# Designing a nanobody against EngB

The binder covers a surface of the probable GTP-binding protein EngB where exposed strand edges and loops lie beside charged helices. The binder is a nanobody, with residues numbered sequentially rather than by an antibody scheme. Every structure and binding effect described here comes from computation, not experiment.

Target: MTATKATSDQPLFGRPWIFIRGVPSMKFLPPEGPLEIAFAGRSNVGKSSLINALVGQKGLARTSNTPGRTQELNYFVPEGYSGEGDDLPPMALVDMPGYGYAKAPKDHVDAWTKLVFDYLRGRATLKRVYLLIDSRHGIKANDEDVLTLLDKAAMSYQIVLTKTDKIKEAGVPRLIEETLEKIRKRPAAYPFVLSTSSEKDKGLKELRAAICETVGHFG

Starting binder: QVQLVESGGGSVQAGGSLRLSCAASGRTSSIKAMAWFRQAPGKERENVAVISRSLGNSYYAESVKGRFTISRDNAKNTVYLQMNSLKPEDTAVYYCAAQVLSSAGGGIVPVSIYWGQGTQVTVSS

Folding the sequences together gives this model.
């Protein structure tokens, strides 16, 4: 049964997802319950588009990219759970605030760094950060700063190349090799890199599978 | 499309050695990297060593540096993990994994990760 394979890989992503909370500081985190994964990336890396394509919903992650005050962690869960007692959602998805402008005010960078590092170090249910890298640029210096922050927090992360439809197909394997070389000595880096295009709806099946493996089972 | 079979696990006294093998079959030309992971009881699965196909470079988790060596036999499509100076904390199920790139057309090269079934390593003091 062909649908059985897709269903087993997609139960977490086959239901509607809902936004439940914006978290401006650790005091406002939801109680620890489900395991969670987070998405990080520079502004304009395509993070909201990827999240929306991953869950099959338009407009869901738009709240995470609304205006220049993006100093919040945005929490999403699958719909259909009360959130009380033993009826917790099977996982949560956290959309981290975007980073990385040459022109960003220093206090914004400092605020981002504090919120993110407190989260990475202090959230026991966070299993992995999926760090989005725009294929047209690869890892840049401000991305390397974030990789170092993740390494210092001992938080597992996996690189996800985005917008791979915007570069030549022959260039994708080279970019993957270059990316692997940049992370190969980093202690918290997951040793494999994923490639995606939310516009072409490609690589998402593989990303869903990676997320399901990370949270410990059951698609 | 790619299948991985681990072998070589078993029981050994502390200070001993084991050699794990991971035989790859199927479309092995598409493999770009292979890795060993391990999962001890009650712990998260962790990367132990990686070997890339194109550069042949190796990476090791700090806990195993100097004791473990990952290597590759291209003719047999097999990756090995030589584990020396074994300690009780090395006790775990060891998994082989492969990063496989596929041509999809349209400027996309999907990446799939394949896992073996695992092989038990037990190190007694």
């Amino acid at each position: 049964m062909t649908a059985t394979k897709a269903t087993s890989d997609q139960p977490l992503f086959g239901r509607p997802w809902i936004f439940i909370r914006g978290v401006p500081s650790m005091k406002f985190l939801p109680p620890e319950g489900p395991l969670e994964i987070a998405f990080a990336g520079r502004s304009n890396v395509g993070k909201s588009s990827l999240i929306n394509a991953l869950v099959g919903q338009k407009g869901l992650a738009r709240t995470s990219n609304t205006p220049g005050r993006t100093q919040e962690l945005n929490y999403f869960v699958p719909e259909g759970y009360s959130g009380e007692g033993d009826d917790l959602p099977p996982m949560a998805l956290v959309d981290m605030p975007g980073y990385g402008y040459a022109k960003a005010p220093k206090d914004h960078v400092d605020a981002w760094t504090k919120l993110v590092f407190d989260y990475l170090r202090g959230r026991a249910t966070l299993k992995r950060v999926y760090l989005l890298i725009d294929s047209r640029h690869g890892i840049k210096a401000n991305d390397e700063d974030v990789l170092t922050l993740l390494d210092k927090a001992a938080m597992s992360y996996q690189i996800v190349l985005t917008k791979t439809d915007k570069i030549k197909e022959a260039g994708v394997p080279r970019l993957i090799e270059e990316t692997l070389e940049k992370i190969r000595k980093r202690p918290a880096a997951y040793p494999f890199v994923l490639s995606t295009s939310s516009e072409k709806d490609k690589g998402l099946k593989e990303l869903r599978a990676a997320i399901c493996e990370t949270v410990g089972h059951f698609g | 499309q790619v299948q991985l079979v681990e072998s070589g696990g078993g029981s050994v006294q502390a200070g001993g050695s084991l050699r794990l093998s991971c035989a790859a079959s199927g479309r092995t030309s598409s493999i770009k990297a292979m890795a060993w992971f391990r999962q001890a009881p009650g712990k998260e699965r962790e990367n132990v060593a990686v070997i890339s196909r194109s550069l042949g470079n190796s990476y090791y988790a700090e806990s195993v540096k100097g004791r473990f060596t990952i290597s590759r036999d291209n003719a047999k499509n097999t990756v090995y993990l030589q584990m020396n100076s074994l300690k009780p904390e090395d006790t775990a199920v060891y998994y082989c994994a492969a990063q496989v790139l596929s041509s999809a057309g349209g400027g996309i090269v999907p990446v799939s990760i394949y896992w073996g079934q695992g092989t038990q390593v037990t190190v007694s003091s």

Initially, the nanobody's framework, CDR1 and CDR3 surround the target's Pro191 and Phe192, while CDR2 meets the helix bearing Glu177 and Arg184. This design is the first lead.

## 1. Round one: P110E

The binder's Pro110, in CDR3, only grazes the target's Ser195 and Glu206. Predicted affinity is far lower with glutamate, and the change is dropped. The variant has no reliable modelled placement, but repulsion from Glu206 or loss of proline's rigidity could be responsible.

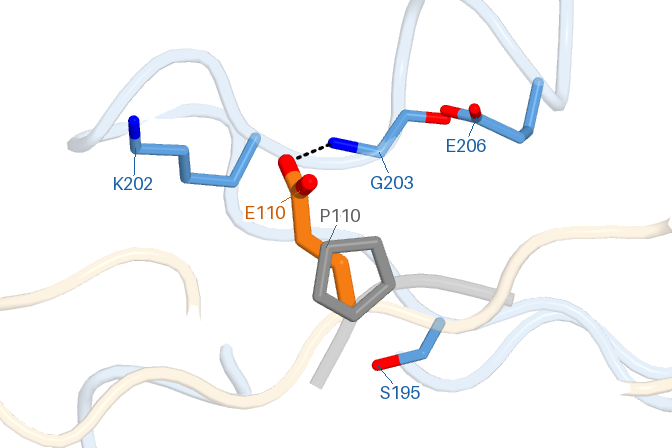
P110E near the target's Ser195, Lys202, Gly203 and Glu206, with the old side chain gray, the new one orange and target residues blue. These views use one predicted model apiece and draw its polar contacts as dashes; the text follows the consensus of the predictions, so the two can differ.

## 2. Round two: K32L, Q99N and V109L

In CDR1, Lys32 brushes the target's Glu177. In CDR3, Gln99 rests on Phe192 and hydrogen-bonds to the Val193 backbone, while Val109 meets Val172 and makes a backbone hydrogen bond to Ser195.

The combination greatly outperforms the start in silico and becomes the current lead. Leu32 lies against Ile176 and Glu177, Asn99 preserves glutamine's contacts, and Leu109 reaches Glu169 while keeping its backbone bond. Better nonpolar packing along the helix may help, though no single change can be credited.

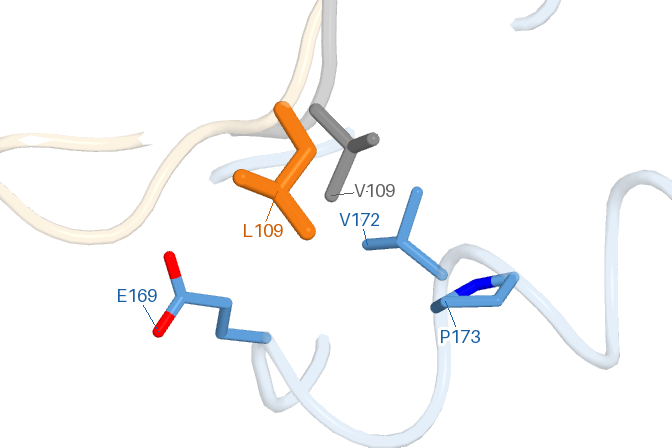
V109L beside the target's Glu169, Val172 and Pro173.

## 3. Round three: L55S

Leu55, in CDR2, leans against the target's Glu181. Serine is predicted to be neutral, so leucine stays. The smaller side chain hardly reaches Glu181, suggesting that this contact contributes little.

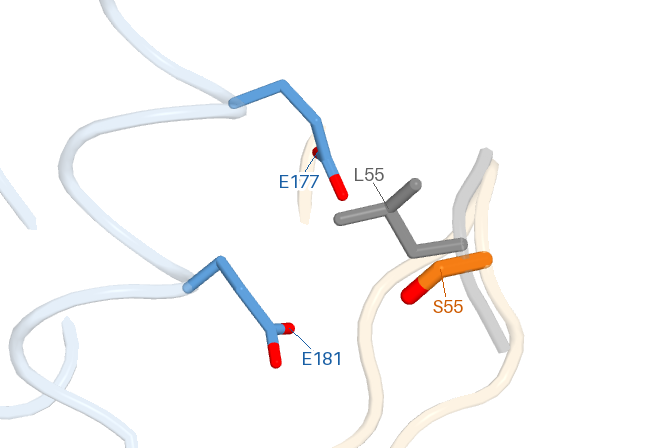
L55S near the target's Glu177 and Glu181.

## 4. Round four: V111T

Val111, in CDR3, touches the target's Ile176 and forms a backbone hydrogen bond with Ser195. With threonine, predicted affinity is higher, and the change is carried forward.

Thr111 keeps that bond and adds side-chain hydrogen bonds to the backbone of Val193 and Ser195. Threonine is shaped like valine but carries a hydroxyl, which probably satisfies polar groups exposed along the target's strand edge.

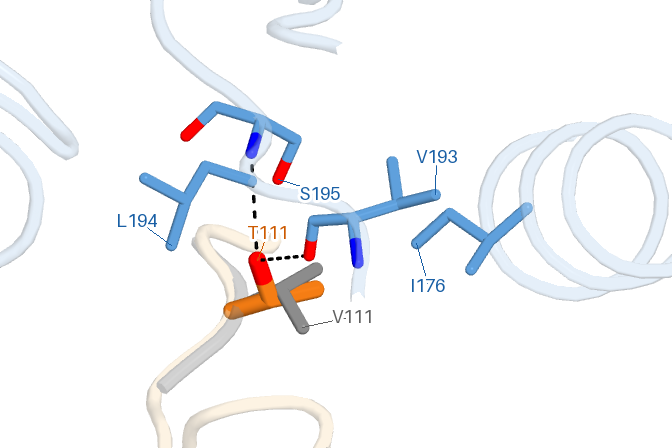
V111T with the target's Ile176, Val193, Leu194 and Ser195.

## 5. Round five: G107H

Gly107, in CDR3, makes only glancing contact with the target's Glu169. The histidine variant is less likely to bind, by the model, and is set aside. His107 gains no real contact, and the binder's Leu109 loses its hold on Val172. The loop may need glycine's flexibility to seat its neighbors.

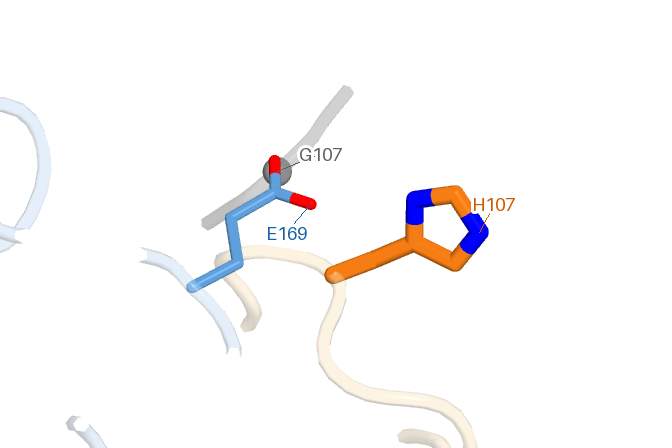
G107H near the target's Glu169.

## 6. Round six: N57S

Asn57, in CDR2, hydrogen-bonds to the target's Glu181 and lies against Arg184. Serine performs about equally in silico, leaving the current lead in place. The Arg184 contact survives but the hydrogen bond disappears, so that bond seems dispensable, perhaps because water can replace it.

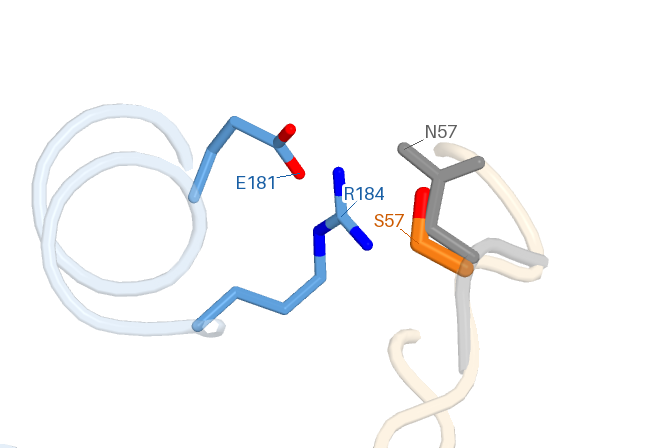
N57S beside the target's Glu181 and Arg184.

## 7. Round seven: N99F

The binder's Asn99 sits against the target's Phe192 and bonds to the Val193 backbone. Phenylalanine is predicted to be strongly deleterious and is rejected. The model cannot place this variant with confidence. Glutamine and asparagine both offer an amide to the backbone, whereas an aromatic ring cannot make that bond and may crowd the site.

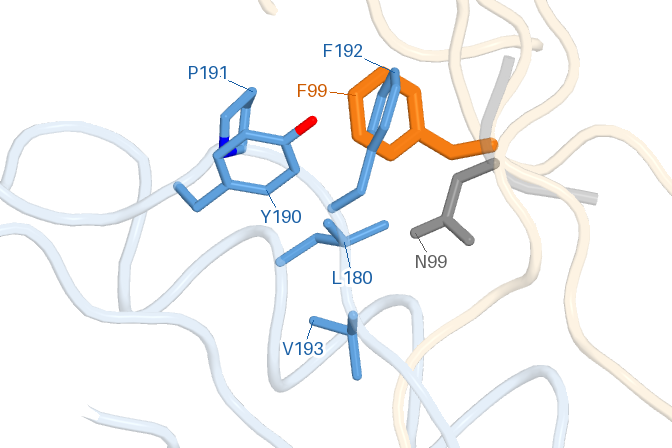
N99F laid onto the earlier design's pose, among the target's Leu180, Tyr190, Pro191, Phe192 and Val193.

## 8. Round eight: P110I

The binder's Pro110 now skims the target's Ser195, Gly203 and Glu206. Isoleucine outperforms it in silico, giving a new lead.

Ile110 nestles against Lys202, Gly203 and Glu206, and the binder's Ala104 gains packing and a backbone hydrogen bond with Lys202. Some contacts vanish, including Leu109's bond to Ser195. Isoleucine plausibly fills space that proline leaves empty, without bringing glutamate's negative charge near Glu206.

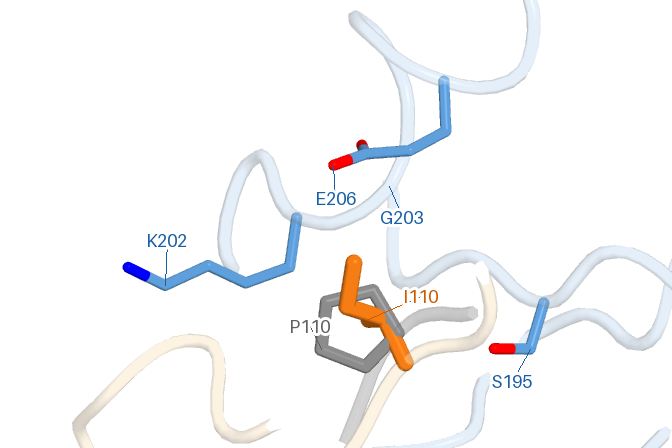
P110I with the target's Ser195, Lys202, Gly203 and Glu206.

## 9. Round nine: A104K

Ala104, in CDR3, holds the target's Lys202 through packing and a backbone hydrogen bond. Lysine leaves predicted affinity essentially unchanged and is not adopted. It retains those contacts and adds a salt bridge to Glu206, whose benefit may be offset by the cost of ordering and desolvating a long side chain.

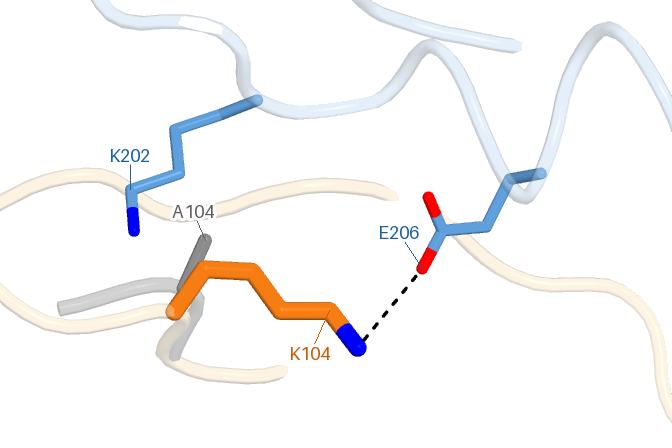
A104K beside the target's Lys202 and Glu206.

## 10. Round ten: A33W, L55H and I110Y

Ala33, in CDR1, touches the target's Phe192, Leu55 meets Glu181, and Ile110 lies against Lys202, Gly203 and Glu206. By the model, the combined variant is far less likely to bind, and the current lead stands. No dependable pose emerges. Tryptophan could overfill the space beside Phe192, but tyrosine or histidine could also be at fault.

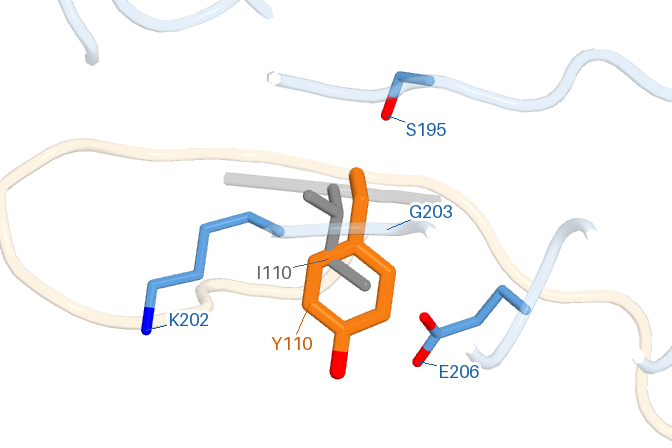
I110Y laid onto the earlier design's pose, near the target's Ser195, Lys202, Gly203 and Glu206.

## 11. Round eleven: I113R

Ile113, in CDR3, covers the target's Phe192 and Leu194. Arginine underperforms badly in silico, so isoleucine remains.

Arg113 still touches Phe192 and forms a salt bridge with Glu213, but leaves Leu194. In the binder's framework, Arg45 loses its own bridge to Glu213, and Phe37 loses contact with Phe192. The new charge apparently displaces an existing ion pair while disturbing the hydrophobic center.

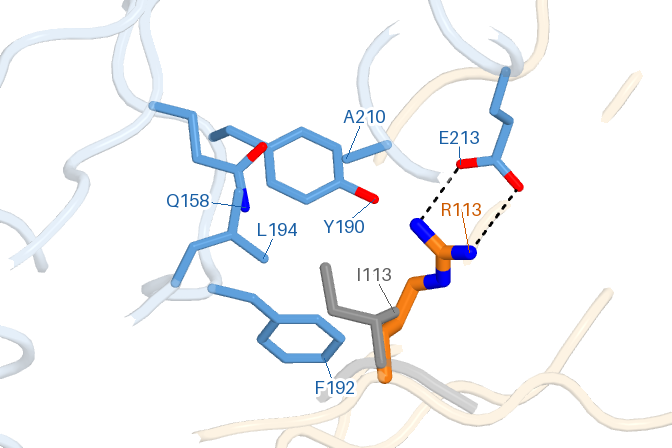
I113R among the target's Gln158, Tyr190, Phe192, Leu194, Ala210 and Glu213.

## 12. Round twelve: S54M, S58A and I108V

In CDR2, Ser54 and Ser58 lightly touch the target's Glu177 and Arg184, respectively. In CDR3, Ile108 contacts Asp165, Lys200 and Lys202. Together the changes are predicted to be neutral, and none is kept.

Met54 rests on Glu177, the Ala58 backbone bonds to Arg184, and Val108 retains isoleucine's partners. These positions may be tolerant, or small effects may cancel.

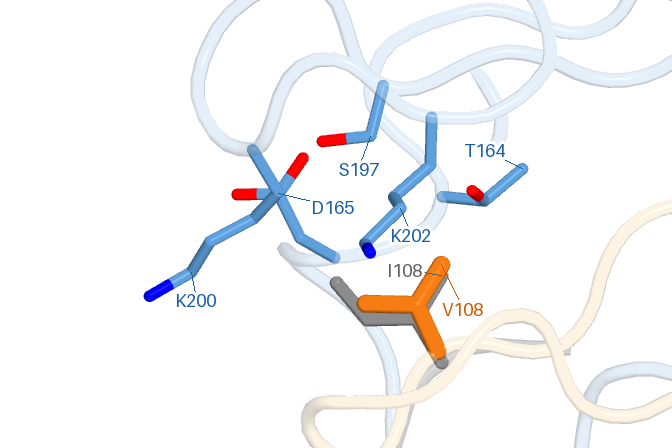
I108V near the target's Thr164, Asp165, Ser197, Lys200 and Lys202.

## 13. Round thirteen: L101V

Leu101, in CDR3, lies on the target's Val172 and Pro173. Predicted affinity is similar with valine, and the current lead is retained. Val101 contacts Ile176 instead, while the binder's Leu32 regains Glu177, apparently an even trade along the helix.

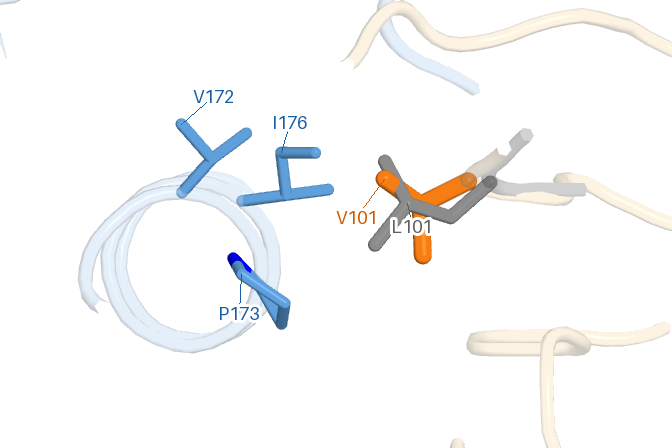
L101V beside the target's Val172, Pro173 and Ile176.

## 14. Round fourteen: S54Y, L101F and G105R

Ser54 grazes the target's Glu177, Leu101 covers Val172 and Pro173, and Gly105, in CDR3, just reaches Lys202. Predicted affinity is much lower for this set, which is discarded.

Tyr54 meets Glu177, Phe101 keeps only Pro173, and Arg105 stays marginal. The binder's Ser103 gains a bond to Glu169, but Ala104 loses its bond to Lys202 and Ile110 loses Glu206. CDR3 may have shifted, though the cause cannot be assigned to one change.

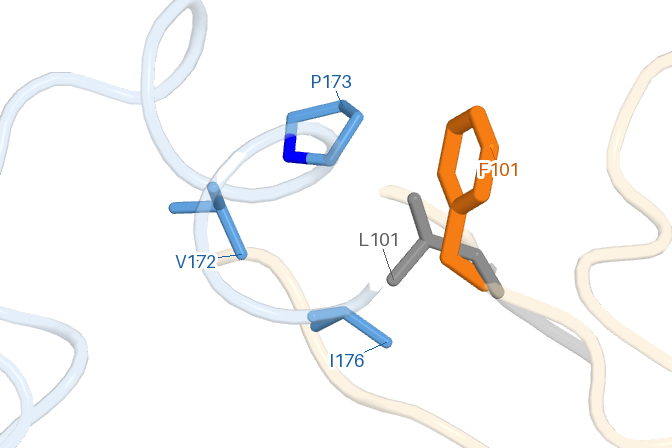
L101F beside the target's Val172, Pro173 and Ile176.

## What this target wants

The best design is the lead from round eight, carrying K32L, Q99N, V109L, P110I and V111T. It far outperforms the start in silico, with a confidently modelled interface.

Final binder: QVQLVESGGGSVQAGGSLRLSCAASGRTSSILAMAWFRQAPGKERENVAVISRSLGNSYYAESVKGRFTISRDNAKNTVYLQMNSLKPEDTAVYYCAANVLSSAGGGILITSIYWGQGTQVTVSS

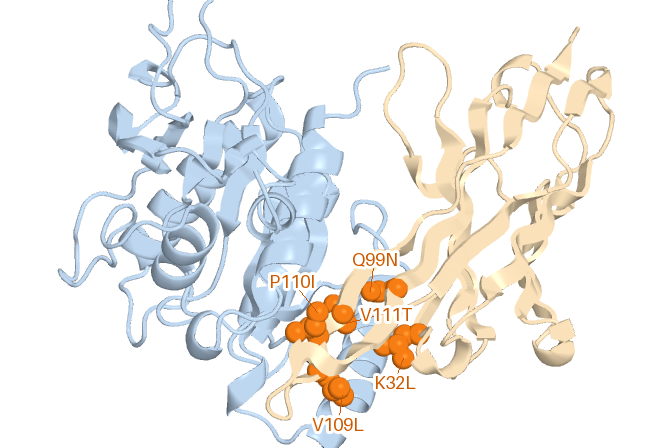
The whole final complex, with the target pale blue, the binder pale orange and side chains that differ from the start as orange spheres.

The predictions favor a snug nonpolar enclosure of the target's Pro191 and Phe192, supplied by the binder's Ala33, Ala35, Phe37, Val50, Ala97 and Ile113. Beside it, they favor an amide at binder position 99 and threonine at 111, hydrogen-bonding to the target's backbone at Val193 and Ser195.

Aliphatic side chains suit the flanks in these models: binder positions 32, 101 and 109 along the helix from Glu169 to Ile176, and isoleucine at 110 against Lys202 through Glu206. Binder positions 55 and 57 tolerate serine.

The predictions argue against glutamate at 110, arginine at 113, phenylalanine at 99 and histidine in place of Gly107. Combinations of bulky replacements also fare poorly, and neither added salt bridge improves predicted binding.